# Swaps on a three-helix minibinder for a LytTR-family DNA-binding domain

The target is a LytTR family DNA-binding domain-containing protein from Eubacteriales.

Target sequence: MQTGFGSFFENDLCLPAHKFPINVNRTIILLDIRQIVYIETCCRSCIIHTVSRDYTENQLLGEYEKRLSSCGFYRIHKSYLINLNYISEMFPWANNSMAVKMQGFEKEILPVGREKIKQFKQIIGV

Starting binder: SPMTALDRLGEKFVEVLDAMVDAGLPHGADRDFRRNSAEWLEKHAGRATDAQIDALRREFQARLEEIERLRRQ

Here is the predicted structure of the unmutated complex.
Amino acid sequence: MQTGFGSFFENDLCLPAHKFPINVNRTIILLDIRQIVYIETCCRSCIIHTVSRDYTENQLLGEYEKRLSSCGFYRIHKSYLINLNYISEMFPWANNSMAVKMQGFEKEILPVGREKIKQFKQIIGV
Amino acid sequence: SPMTALDRLGEKFVEVLDAMVDAGLPHGADRDFRRNSAEWLEKHAGRATDAQIDALRREFQARLEEIERLRRQ
Repeated sequence: MQTGFGSFFENDLCLPAHKFPINVNRTIILLDIRQIVYIETCCRSCIIHTVSRDYTENQLLGEYEKRLSSCGFYRIHKSYLINLNYISEMFPWANNSMAVKMQGFEKEILPVGREKIKQFKQIIGV
Repeated sequence: SPMTALDRLGEKFVEVLDAMVDAGLPHGADRDFRRNSAEWLEKHAGRATDAQIDALRREFQARLEEIERLRRQ
């Protein structure tokens, strides 16, 4: 028996890796990271779009990027952090333009920032 | 490679969307813009002439200038 034995004893109070606490109206909600589709900036807050409902938290998008970058999330634009597992379509308008549609939100497109396109294509493998 | 009319439209789309967010416009405004743009792409991509594409780009430019004017107030 090996793997994580020391980590278990020293980190017993850590939340499960897929739980993501947010503060909504003084209530702490534990989101399931696997249910988060994308997060966007709105007015000094962020809207967290999940498969079931939206949440709004007074937080910077960069803080979500920091906490979620190792969990399959990518900042495609200053306003959008997306879960790569929920990309429905990618729309290359032209050589230097790209947008995505997210599962459950296909009526909208989210632009990929010009400076992000090269790395984003590498991540997706296109 | 030279930019096509469609490339120039795509860059202007991002500029307008960024300006909406930076100006703090109601969230519905940027969502509507994204939806209308997706609908236009579905209907016209691959069929629009360069003149039609450039006409839309100029409309986006006019919208950008309107947003910038409102920010200065």

All structures and all effects on binding described here are computed predictions; none has been measured.

## Arg34 to Leu with Ala38 to Glu

Both residues sit on the binder's second helix. The starting design, which is the first baseline, has no reliable modelled pose, so their contacts are unknown. One swap removes a positive charge and the other adds a negative one. In silico the pair performs about level with the baseline, which stays unchanged. The variant's pose is no clearer, so the contacts cannot explain the result.

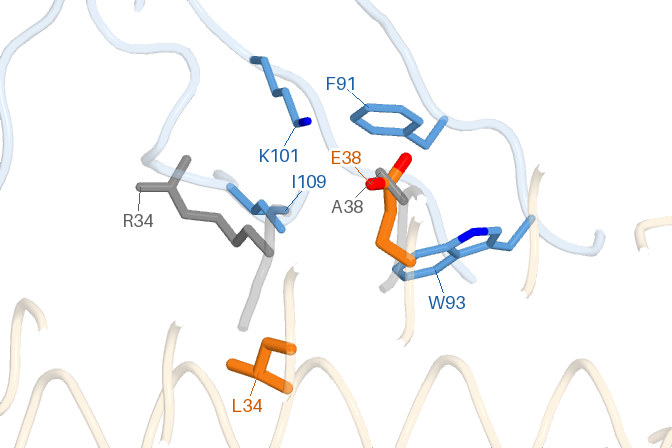
Arg34 to Leu and Ala38 to Glu, with old side chains gray, new ones orange and target residues Phe91, Trp93, Lys101 and Ile109 blue; the old binder is laid onto the new pose. Only one of the repeated predictions is pictured each time, with dashes for its possible hydrogen bonds; the text follows the consensus of the predictions, so the two can differ.

## Leu9 to Tyr with Asp22 to Glu

These positions lie on the first helix, again without dependable contacts. Tyrosine brings an aromatic ring and a hydroxyl in place of a greasy side chain, while glutamate keeps aspartate's charge on a longer arm. By the model, this variant is less likely to bind, and the baseline stands. With no trustworthy pose before or after, the cause stays open.

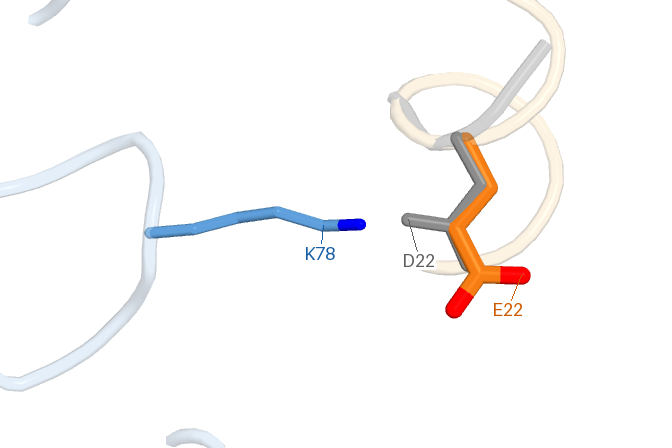
Asp22 to Glu near the target's Lys78, with the old binder laid onto the new pose.

## Phe13 to Leu with Arg34 to Met

Phe13 is on the first helix and Arg34 on the second. The swaps take away an aromatic ring and a positive charge, leaving two nonpolar side chains. The variant underperforms the baseline in silico and is set aside. Loss of charge at position 34 is not a sufficient explanation, since Arg34 to Leu came out level in its own pairing. The missing ring may matter, but no reliable contacts show it.

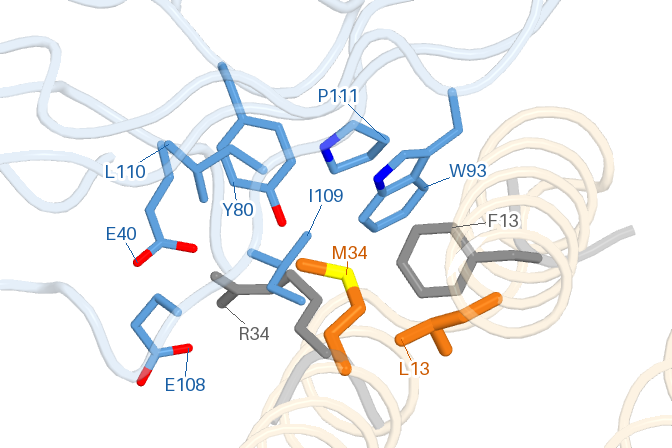
Arg34 to Met and Phe13 to Leu, with target residues Glu40, Tyr80, Trp93, Glu108, Ile109, Leu110 and Pro111.

## Asp22 to Val with Arg31 to Lys

Here a negative charge on the first helix gives way to a nonpolar side chain, while the second helix exchanges one positive residue for another. What either old residue touches is still uncertain. The pair is expected to hurt binding, so the baseline holds. The lost charge at position 22 could contribute, but the unsettled pose gives no direct support.

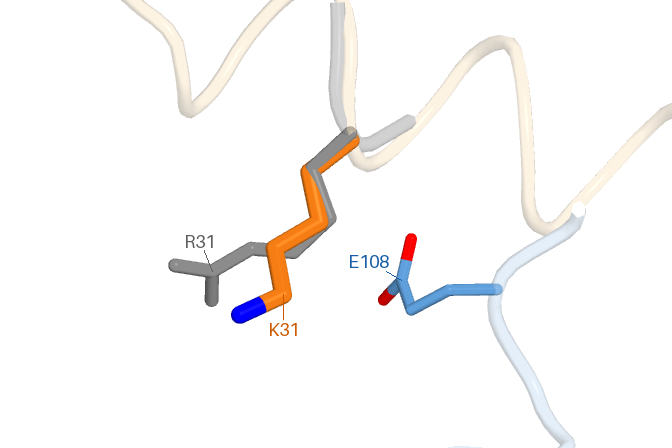
Arg31 to Lys beside the target's Glu108.

## His27 to Ala with Asp30 to Pro

Both swaps fall near the start of the second helix, and neither old residue has a known contact. Together they are far more likely to bind, by the model, and the variant becomes the baseline. A confident pose now appears. Ala27 comes lightly against the target's Cys42 and Ile47, whereas Pro30 has no lasting contact. A small nonpolar residue plausibly suits the neighborhood of Cys42 and Ile47, though the two swaps' shares cannot be separated.

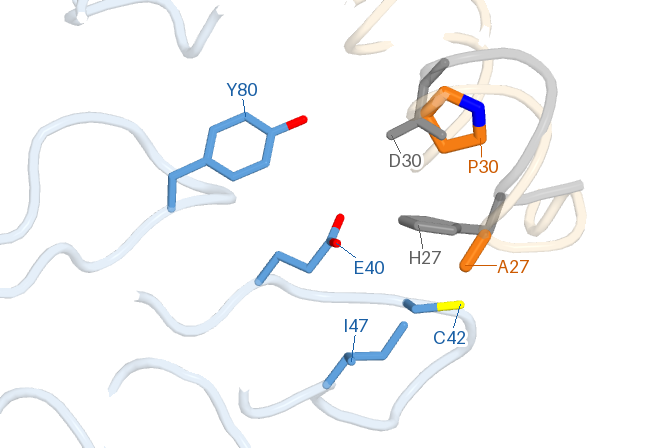
His27 to Ala and Asp30 to Pro, with target residues Glu40, Cys42, Ile47 and Tyr80.

## Gly10 to Lys with Ala38 to Ser

In the new baseline, Gly10 on the first helix only grazes the target's Trp93, and Ala38 on the second rests against its Glu108 and Ile109. The swaps put a long charged chain at one site and a small hydroxyl at the other. This variant falls far below the baseline in silico and is not kept.

Lys10 does lie against Trp93 and Ala94, with its backbone hydrogen-bonded to Trp93, and the Ser38 side chain hydrogen-bonds to the backbone of Ile109. Elsewhere, Arg31 pairs with the target's Asp54 and Arg34 hydrogen-bonds to Tyr38. But the binder's Asp7 loses its hydrogen bond to the backbone of Asn95, Leu9 leaves Trp93 and Phe13 leaves Ile109. The lost nonpolar contacts may outweigh the polar gains.

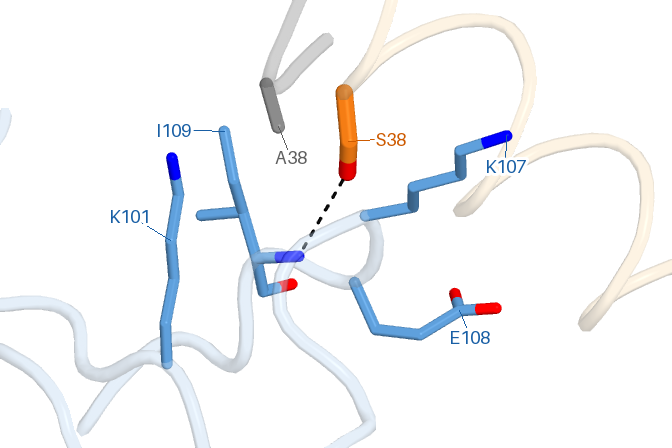
Ala38 to Ser, with target residues Lys101, Lys107, Glu108 and Ile109.

## Ala27 to Glu with Arg35 to Lys

Ala27 lies lightly against the target's Cys42 and Ile47. Arg35, also on the second helix, covers Lys107 and Glu108 and forms a salt bridge with Glu108. The swaps add a negative charge at the first position and keep a positive one at the second. The variant is much less likely to bind, by the model, and the baseline remains. The confident pose disappears. A charge beside Cys42 and Ile47 may be unwelcome, but the lysine swap could share the blame.

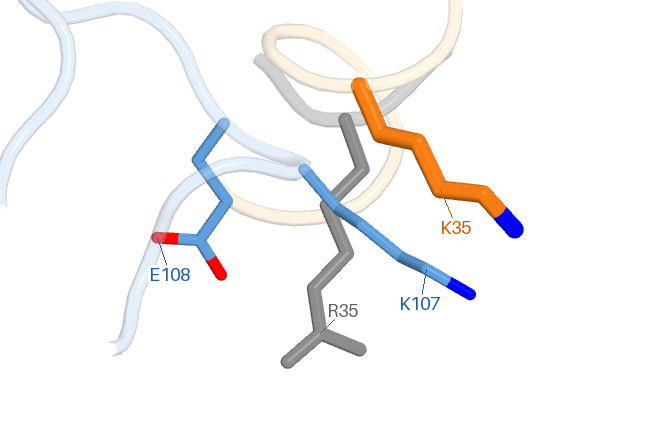
Arg35 to Lys, with target residues Lys107 and Glu108.

## Gly10 to Ala

This swap stands alone. Gly10, which just brushes the target's Trp93, gains a single methyl group. It is expected to help greatly, and the alanine variant becomes the baseline.

Ala10 now sits firmly against Trp93, and the binder's Leu6 picks up Ala94, although Arg34 gives up a salt bridge with Glu108. The likely reason is that a small nonpolar side chain suits the face of an aromatic residue.

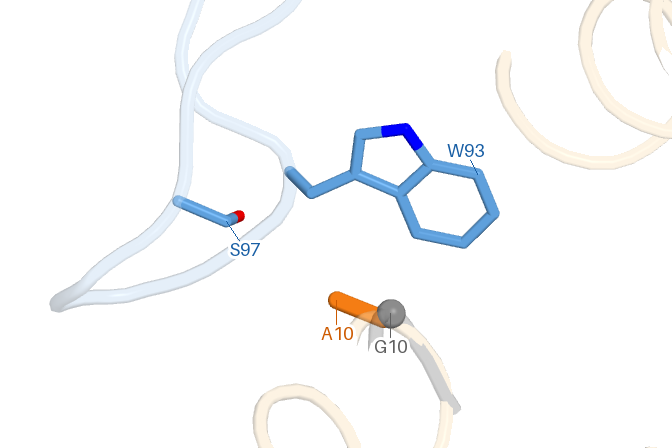
Gly10 to Ala, with target residues Trp93 and Ser97.

## Leu17 to Tyr with Ala27 to Leu

Leu17, on the first helix, lies against the target's Tyr80 and Pro111, while Ala27 on the second covers Cys42. Both swaps add bulk. In silico the variant greatly underperforms, leaving the baseline in place. No reliable pose survives. Extra size at one or both sites may be hard to accommodate, but the pairing cannot say which.

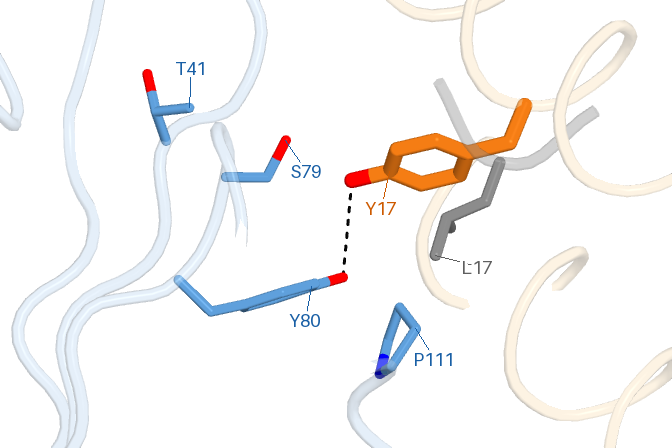
Leu17 to Tyr, with target residues Thr41, Ser79, Tyr80 and Pro111.

## Arg35 to Lys with Leu41 to Phe

Arg35 contacts the target's Lys107 and bridges to Glu108; Leu41, farther along the same helix, rests on Trp93. Lysine preserves the charge, and phenylalanine adds a ring. The pair is expected to hurt badly, and the baseline is retained.

Phe41 still reaches Trp93, but Lys35 merely skims Lys107 and no longer meets Glu108. Arg31 and Arg34 gain salt bridges with Glu40 and Glu108, respectively. The lost Arg35 bridge fits the decline, without proving that it is the cause.

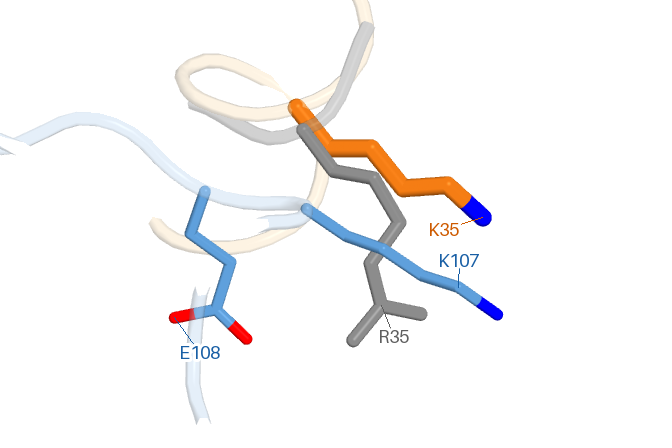
Arg35 to Lys, with target residues Lys107 and Glu108.

## Glu11 to Trp with Leu17 to Tyr

On the first helix, Glu11 forms a salt bridge with the target's Arg114, and Leu17 covers Tyr80 and Pro111. Two larger aromatic residues replace them. By the model, binding becomes much less likely, so neither swap is carried forward. The pose is no longer dependable. Losing the negative charge opposite Arg114 is one plausible cause; added bulk at position 17 is another.

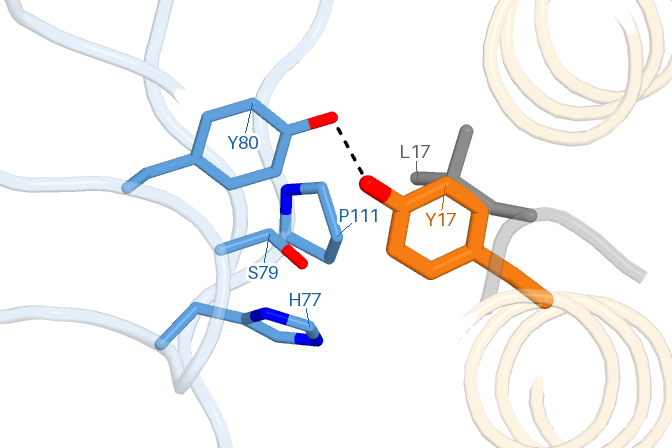
Leu17 to Tyr, with target residues His77, Ser79, Tyr80 and Pro111.

## Arg34 to His with Leu41 to Trp

Arg34 is richly engaged: it bridges to the target's Glu40, hydrogen-bonds to Tyr80 and to the backbone of Ile109, and lies against Tyr80, Glu108 and Leu110. Leu41 covers Trp93. The swaps shorten the first side chain and enlarge the second. The variant performs far worse than the baseline in silico, which therefore stays. With the confident pose gone, replacement contacts cannot be read. Histidine's shorter reach and weaker positive charge may fail to replace arginine's network, though Trp41 could also be at fault.

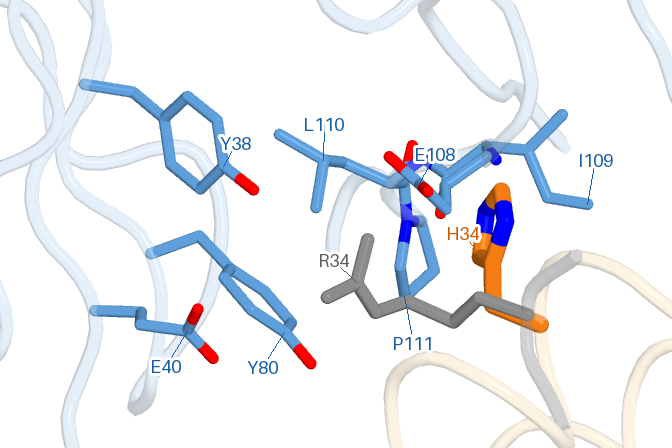
Arg34 to His, laid onto the earlier design's pose, with target residues Tyr38, Glu40, Tyr80, Glu108, Ile109, Leu110 and Pro111.

## Gly46 to Pro with Phe60 to Tyr

Gly46 is in a loop and Phe60 on the third helix; neither has a lasting target contact. The swaps stiffen the loop residue and add a hydroxyl to the ring. Predicted binding is essentially unchanged, and the baseline is kept. Both new residues remain off the target, which fits the flat result, although the binder's Val14 gains contact with Pro111.

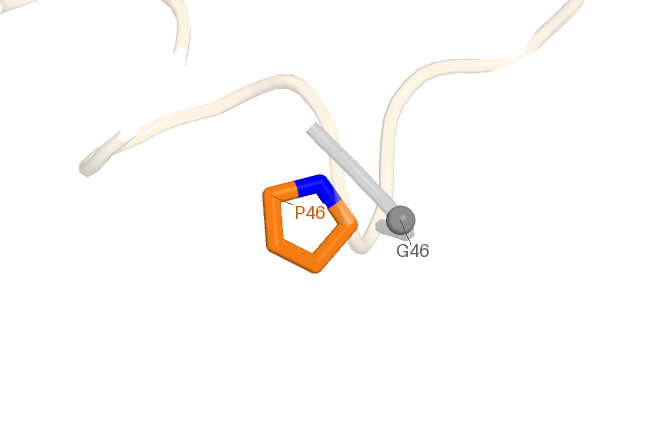
Gly46 to Pro, with no target residue close enough to be drawn.

## Leu6 to Met with Leu41 to Ala

Leu6 on the first helix touches the target's Ala94, and Leu41 on the second touches Trp93. One swap keeps a nonpolar chain of similar size; the other cuts the side chain to a methyl. The variant is less likely to bind, by the model, and is dropped. Met6 reaches both Trp93 and Ala94, but Ala41 scarcely meets Trp93, and Asp7 loses a hydrogen bond to the backbone of Asn96. Reduced nonpolar cover from position 41 is a reasonable suspect.

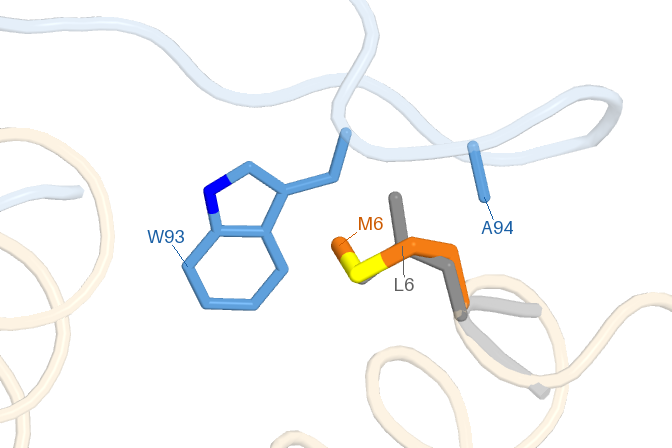
Leu6 to Met, with target residues Trp93 and Ala94.

## Ser37 to Thr with Phe60 to Tyr

Ser37, on the second helix, lightly touches the target's Trp93; Phe60 remains away from the interface. Threonine adds a methyl group, and the tyrosine swap returns with a new partner. This pair outperforms the baseline in silico and replaces it. Thr37 now settles against Trp93, while Tyr60 still has no lasting contact and Asp7 loses its packing against Ala94. The extra methyl beside Trp93 is the likelier source of the gain, but the pairing does not isolate it.

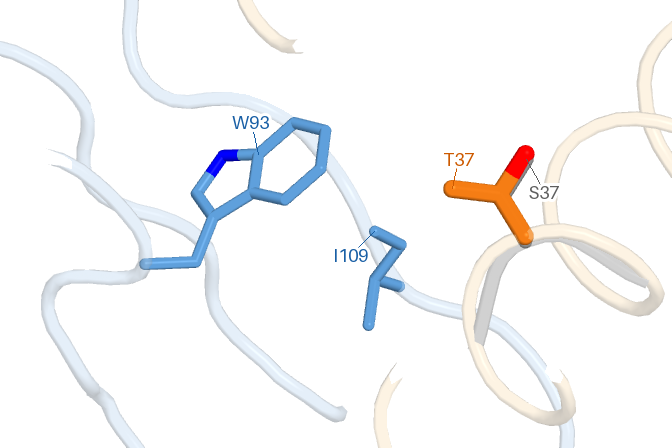
Ser37 to Thr, with target residues Trp93 and Ile109.

## Pro30 to Gln with Leu41 to Tyr

Pro30 has no steady target contact, whereas Leu41 lies against the target's Trp93. The swaps bring a polar amide and a larger aromatic ring with a hydroxyl. They are expected to hurt severely, and the baseline stays.

Gln30 grazes Glu40, Thr41 and Cys42. Tyr41 covers Phe91 and Trp93 and hydrogen-bonds to the backbone of Pro92. However, Leu6 leaves Trp93, and Arg34 exchanges its packing on Glu108 and its hydrogen bond to the Ile109 backbone for a salt bridge with Glu108. Added size at position 41 may disturb its neighbors, so local gains need not mean a better interface.

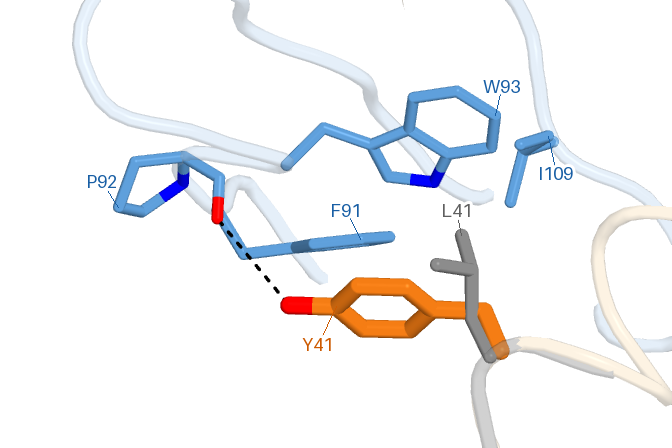
Leu41 to Tyr, with target residues Phe91, Pro92, Trp93 and Ile109.

## Ala10 to Leu with Ala23 to Phe

Ala10 packs against the target's Trp93; Ala23, also on the first helix, has no steady contact. Both swaps add nonpolar bulk. The variant is far less likely to bind, by the model, and the baseline is unchanged. Leu10 reaches Trp93 and Ser97, but Asp7 loses its packing on Asn95 and Leu9 leaves Trp93. Position 10 may simply have little room, though Phe23 could contribute without touching the target.

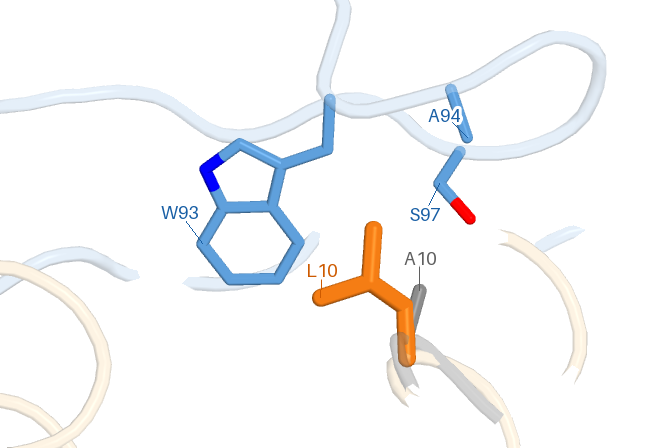
Ala10 to Leu, with target residues Trp93, Ala94 and Ser97.

## The overall best design

The best design is the baseline set by Ser37 to Thr with Phe60 to Tyr. It also carries His27 to Ala, Asp30 to Pro and Gly10 to Ala, and is predicted far more likely to bind than the start.

Final binder: SPMTALDRLAEKFVEVLDAMVDAGLPAGAPRDFRRNTAEWLEKHAGRATDAQIDALRREYQARLEEIERLRRQ

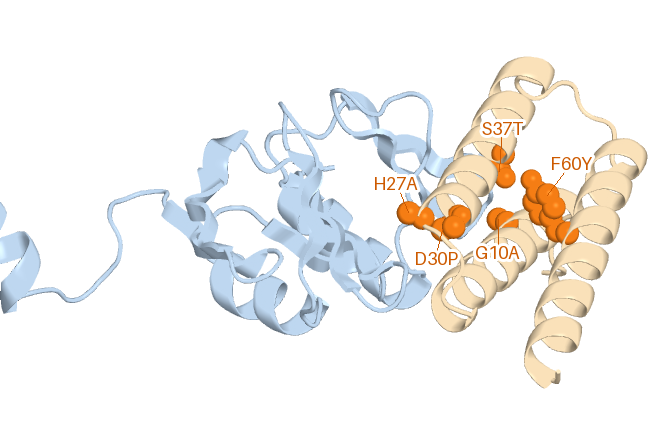
The whole final complex, with the target pale blue, the binder pale orange and the side chains that differ from the start shown as orange spheres.

## What this target wants from a binder

The predictions favor a nonpolar cluster around the target's Trp93, built from the binder's Leu6, Leu9, Ala10, Phe13, Thr37 and Leu41. Position 10 gives the clearest lesson: alanine beats glycine on its own, while lysine and leucine both fare badly in pairs. At 41, every replacement for leucine, whether smaller or aromatic, belongs to a losing pair.

Leu17 suits Tyr80 and Pro111; tyrosine there fails with two different partners. Small alanines suit position 27 near Cys42 and position 38 near Ile109, though the evidence at both comes only from paired swaps.

Charge matters at the edges. Arg35 pairs with Glu108, and lysine in its place fails twice, each time in company. Arg34 serves Tyr80, Glu108, Leu110 and the Ile109 backbone, so a long, positively charged side chain looks best, despite the level early result with leucine. Asp22 and Glu42 meet Lys78 and Lys101, while Asp7 and Asp18 hydrogen-bond to Asn95 and His77.

The predictions therefore advise against bulk at positions 10, 17 and 27, against a negative charge at 27, and against trading away the arginine contacts. A new local contact is not enough if its neighbors lose theirs.